Q: The target is an acyl carrier protein from Micromonospora, with this sequence: MTTTAVLVEVLAGKLEMPSSEISESATFEELAADSLTLLEMSLALEKRLKVRIDEGTLQPEHRITEAAEILESLPRLA

The starting antibody Fv, numbered sequentially along each chain, is: VH: EVQLVESGGGLVQPGRSLRLSCAASGFTFSKYWMHWVRQVPGKGLEWVSGISLQSGTIGYVKSVKGRFTISRDNAKNSLYLQMNSLRAEDTALYYCVKMPFYPGLGGDEDSWGQGTLVTVSS VL: DIQMTQSPSTLSASVGDRVTITCRASQSIESRLAWYQQKPGKAPKFLIYKASRLHRGTPSRFSGSGDGTEFSLTISSLQPDDFATYYCLEWYTVVYTFGQGTKVEIK

A: All structures and binding effects described here are predictions, not measurements.

Q: What do heavy Lys31Leu and light Glu30Asp do together?

A: They are predicted to leave binding about the same, so the starting design remains the running best. Heavy Lys31 in CDR-H1 forms a salt bridge with target Glu61, whereas leucine only grazes target Gly56 and Gln59. In CDR-L1, the shorter aspartate loses light Glu30's salt bridge with target Arg76. The contacts do not explain why these losses are tolerated.

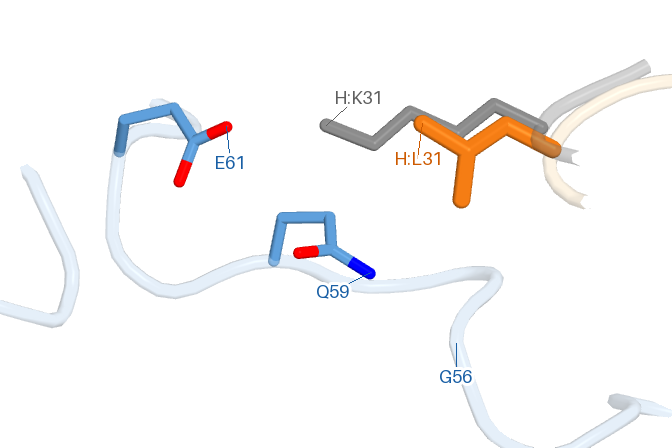
Heavy Lys31Leu is shown near target Gly56, Gln59 and Glu61, with the old side chain gray, the new one orange and target residues blue. These views use one predicted model apiece and draw its polar contacts as dashes; the discussion ignores those that don't recur across predictions.

Q: What about heavy Gly56Ser with light Arg32Leu?

A: This pair is predicted to boost binding and becomes the running best. In CDR-H2, serine hydrogen-bonds to target Asp54 through its side chain, where glycine uses its backbone. Light Arg32 hydrogen-bonds to the backbone of target Glu72 and Leu74, but also presses against the like-charged target Arg76. Leucine keeps only faint contact there. The new hydroxyl, relief of repulsion, or both could account for the gain.

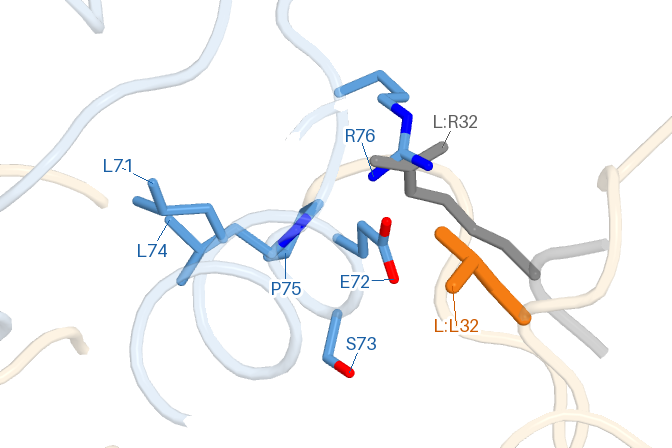
Light Arg32Leu is shown beside target residues Leu71 through Arg76.

Q: How do heavy Thr57Lys and heavy Tyr102Thr fare?

A: The design is expected to be a much weaker binder and is dropped. In the running best, heavy Thr57 skims target Arg52 and Asp54, while heavy Tyr102 in CDR-H3 rests against target Ile70 and Ser73. The variant has no reliable placement on the target. Losing the aromatic ring or bringing lysine near arginine might be responsible.

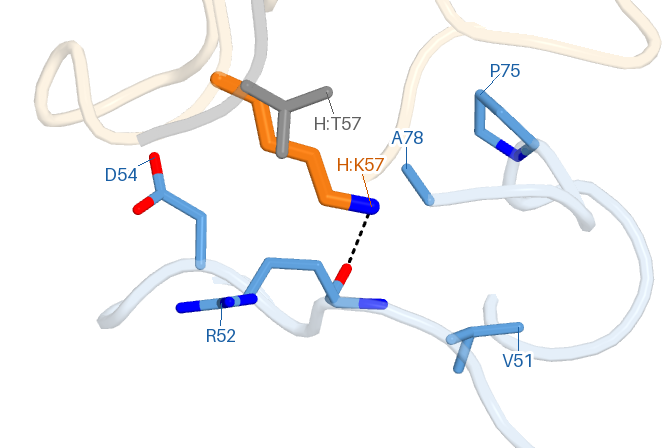
Heavy Thr57Lys is shown with target Val51, Arg52 and Asp54.

Q: Suppose heavy Lys31Leu comes with heavy Gln54Thr.

A: That is expected to enhance affinity, and both changes enter the running best. Threonine keeps the glutamine's backbone hydrogen bond and packing with target Asp54, and adds a side-chain hydrogen bond to it. Heavy Leu31 again gives up the salt bridge to target Glu61, while light Lys50 gains one with target Glu69. The hydroxyl is a plausible contributor, but neither change is tested alone.

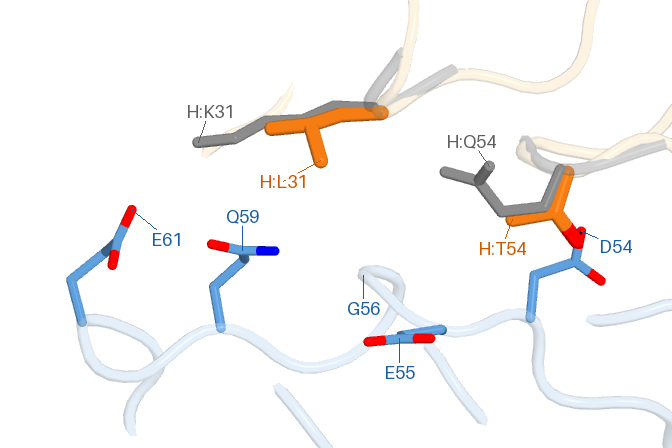
Heavy Gln54Thr and Lys31Leu are shown with target Asp54, Glu55, Gly56, Gln59 and Glu61.

Q: What happens with heavy Leu53Asp and heavy Thr57Ser?

A: They are computed to be strongly unfavorable, and neither is kept. Heavy Leu53 lies against target Asp54, Gly56 and Thr57, and its backbone hydrogen-bonds to that aspartate; heavy Thr57 has only marginal contact. No dependable complex emerges for the variant. Replacing a packed hydrophobic group with a negative charge beside another acid is a likely cause.

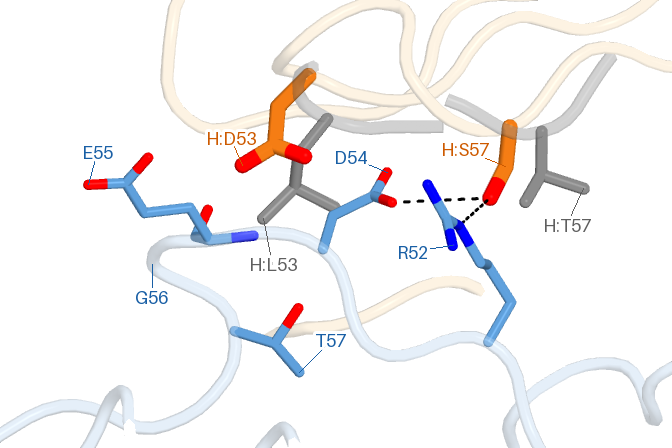
Heavy Leu53Asp and Thr57Ser are shown with target Arg52 and Asp54 through Thr57.

Q: And heavy Thr54Ser with light Thr93Ser?

A: These are predicted to diminish binding, so the threonines stay. Heavy Ser54 retains the hydrogen bonds to target Asp54 but loses the packing, suggesting that threonine's methyl group is useful. Light position 93 only brushes target Pro75 and Arg76 either way. Elsewhere, heavy Leu53 stops packing against target Thr57, and light Lys50 loses its bridge to target Glu69.

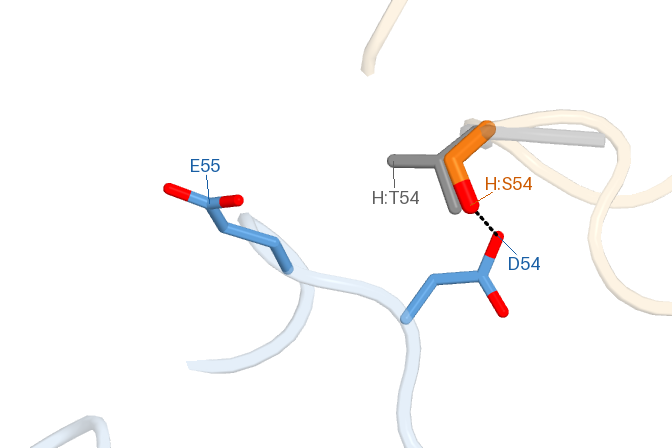
Heavy Thr54Ser is shown beside target Asp54 and Glu55.

Q: What does light Tyr96Phe do alone?

A: Affinity is expected to stay about level, and the running best stands. Either ring sits against target Pro75 from CDR-L3, so the hydroxyl seems dispensable. The bridge from light Lys50 to target Glu69 disappears without an evident penalty.

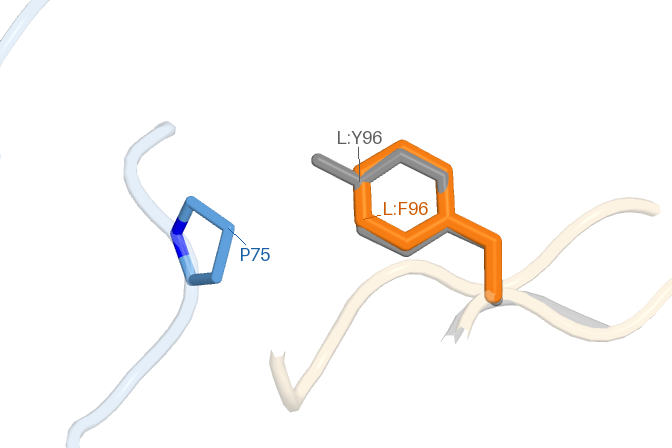
Light Tyr96Phe is shown next to target Pro75.

Q: How about heavy Trp33Val and light Glu30Tyr?

A: Together they are expected to reduce affinity sharply and are discarded. Heavy Trp33 covers target Pro75, and light Glu30 pairs with target Arg76; the variant's position is too uncertain to assign contacts. Valine cannot offer proline the same broad aromatic face. Since the light Glu30 bridge is lost harmlessly in an earlier design, suspicion falls on the missing tryptophan or the added tyrosine bulk.

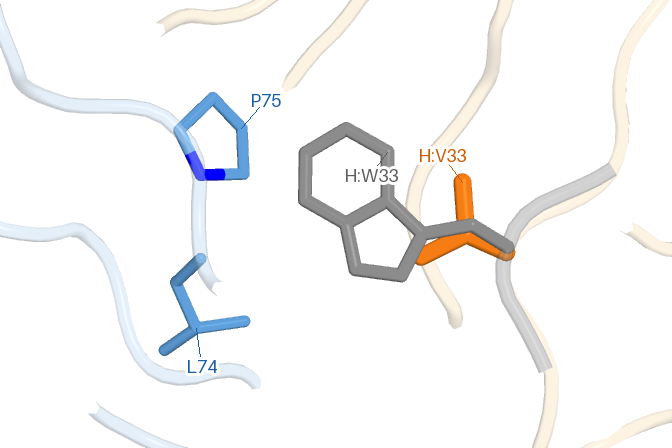
Heavy Trp33Val is shown near target Leu74 and Pro75, with the variant laid onto the earlier design's pose.

Q: What comes of heavy Ser56Phe with light Tyr96Asp?

A: The pair is computed to be roughly neutral and is not carried forward. Phenylalanine trades serine's hydrogen bonds to target Arg52 and Asp54 for packing against that arginine. Light Asp96 lets go of target Pro75. The contacts of heavy Leu53 with target Thr57 and light Lys50 with target Glu69 also lapse. The new packing may offset these losses.

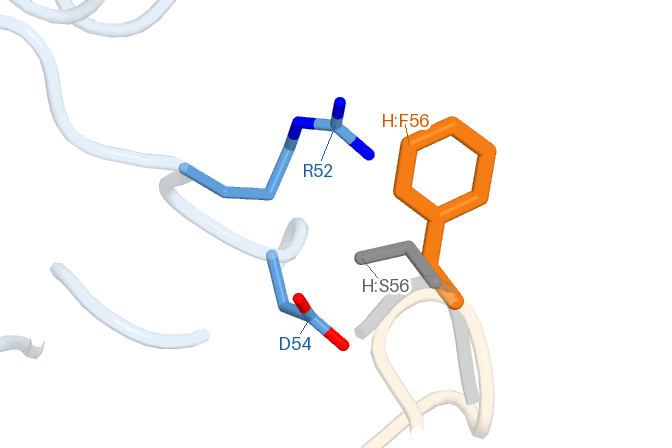
Heavy Ser56Phe is shown with target Arg52 and Asp54.

Q: What if heavy Thr54Arg accompanies heavy Ser56Glu?

A: The result is expected to be a weaker binder, leaving the running best in place. Heavy Arg54 packs against target Asp54 and Glu55 and keeps its backbone hydrogen bond, but lacks threonine's side-chain bond. Heavy Glu56 swaps serine's side-chain bonds for packing against target Arg52 and Asp54 and a backbone bond to the latter. Its charge lies near target Glu46 and Asp54, so repulsion may contribute.

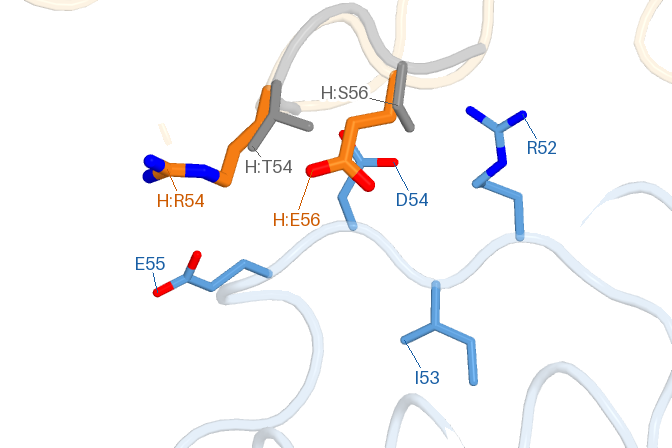
Heavy Ser56Glu and Thr54Arg are shown with target Arg52 through Glu55.

Q: What is the effect of heavy Thr57Gln?

A: This change is computed to be favorable and joins the running best. Threonine hardly reaches target Arg52 and Asp54. Glutamine packs against the arginine and hydrogen-bonds to its backbone and to the aspartate. Heavy Ser56 also gains a backbone hydrogen bond with target Arg52. A longer, neutral amide seems well suited to bridging these oppositely charged residues.

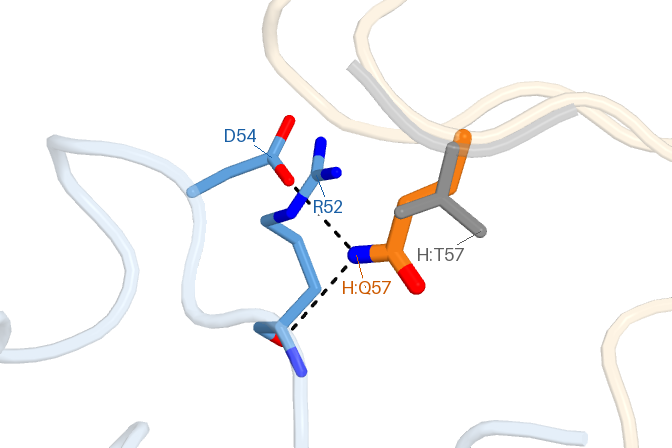
Heavy Thr57Gln is shown beside target Arg52 and Asp54.

Q: How does heavy Ser52His with light Tyr96Lys compare?

A: It is predicted to diminish binding greatly and is set aside. In the running best, heavy Ser52 hydrogen-bonds to target Asp54, and light Tyr96 only grazes target Pro75. The variant finds no convincing binding arrangement. Histidine may crowd the serine's site, though the new lysine could also interfere.

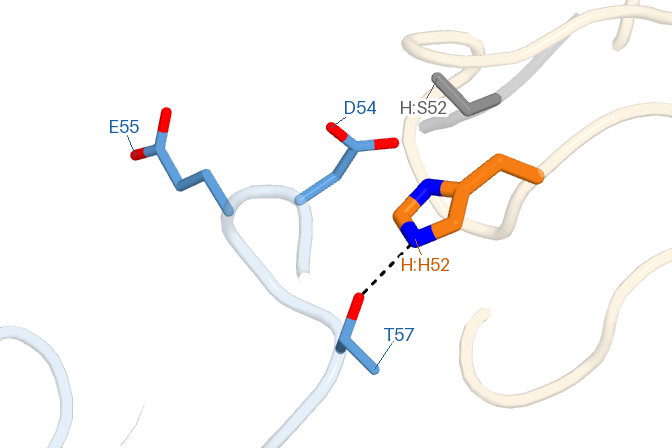
Heavy Ser52His is shown with target Asp54, Glu55 and Thr57.

Q: And heavy Leu53Ala by itself?

A: A much weaker binder is expected, so leucine stays. Alanine preserves the backbone hydrogen bond to target Asp54 but loses the packing against target Asp54 and Gly56. Heavy Gln57 also loses its hydrogen bonds, as does the backbone of heavy Ser56 with target Arg52. Leucine's bulk apparently helps seat the whole loop, which also fits the aspartate result.

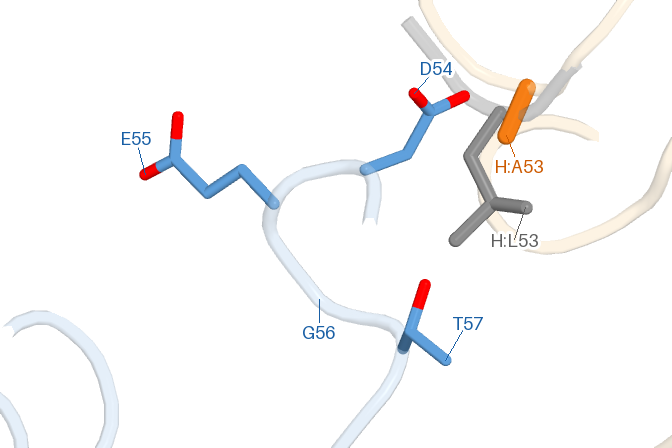
Heavy Leu53Ala is shown with target Asp54 through Thr57.

Q: What do heavy Leu31Gly and light Tyr92Thr give?

A: They are expected to reduce affinity and are not adopted. Heavy Leu31 leans on target Gln59 in the running best, while glycine makes no lasting contact. Light Thr92 keeps the backbone hydrogen bond with target Arg76 but loses tyrosine's packing against it. Either loss of surface could matter.

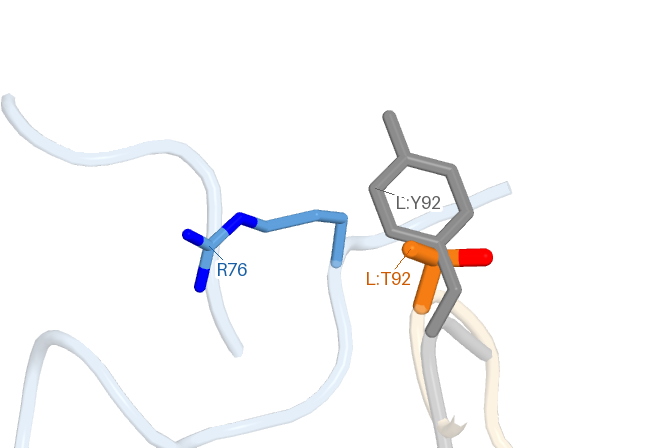
Light Tyr92Thr is shown next to target Arg76.

Q: What about heavy Ser52Lys and light Arg53Val?

A: This combination is computed to be highly unfavorable and is rejected. It removes the serine that hydrogen-bonds to target Asp54 and the CDR-L2 arginine that pairs with target Glu69, and no trustworthy complex is predicted. Lysine complements aspartate in charge but, like histidine, may be too large here. Neither replacement of heavy Ser52 is tested alone.

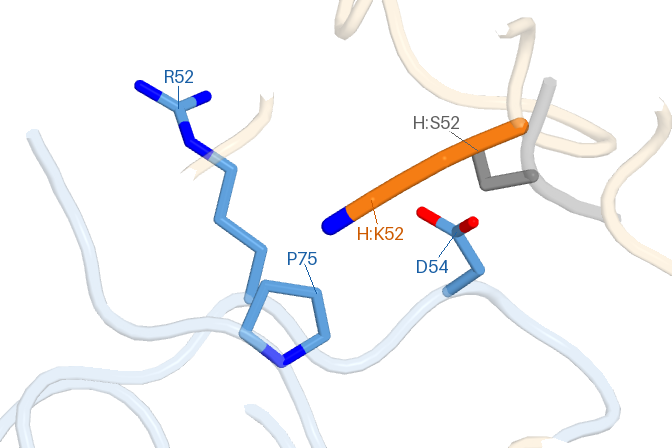
Heavy Ser52Lys is shown with target Arg52, Asp54 and Pro75.

Q: Which design is best overall?

A: The one carrying heavy Lys31Leu, Gln54Thr, Gly56Ser and Thr57Gln, plus light Arg32Leu. It is expected to be a much stronger binder than the start, with a confidently predicted interface. Its sequence is: VH: EVQLVESGGGLVQPGRSLRLSCAASGFTFSLYWMHWVRQVPGKGLEWVSGISLTSSQIGYVKSVKGRFTISRDNAKNSLYLQMNSLRAEDTALYYCVKMPFYPGLGGDEDSWGQGTLVTVSS VL: DIQMTQSPSTLSASVGDRVTITCRASQSIESLLAWYQQKPGKAPKFLIYKASRLHRGTPSRFSGSGDGTEFSLTISSLQPDDFATYYCLEWYTVVYTFGQGTKVEIK

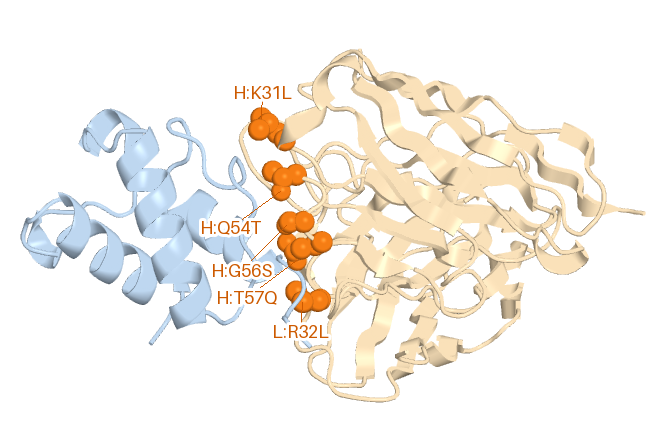
The final complex is shown with the target pale blue, the binder pale orange and side chains that differ from the start as orange spheres.

Q: What does this target want from a binder?

A: The predictions favor neutral hydrogen-bonding side chains around target Arg52 and Asp54: serine at heavy 52 and 56, threonine at heavy 54 and the longer glutamine at heavy 57, supported by leucine at heavy 53.

They also favor keeping aromatic packing, with heavy Trp33 on target Pro75, heavy Tyr102 on target Ile70 and Leu74, and light Tyr92 on target Arg76, though the evidence comes from paired changes. Light Lys50 and Arg53 supply positive charge for the helix bearing target Glu69 and Glu72, while neutral light Leu32 sits beside target Arg76. Light 96 tolerates some variation.

The predictions argue most directly against shrinking heavy Leu53, and more tentatively against bulk at heavy 52, acids near target Asp54 and positive charge beside target Arg76.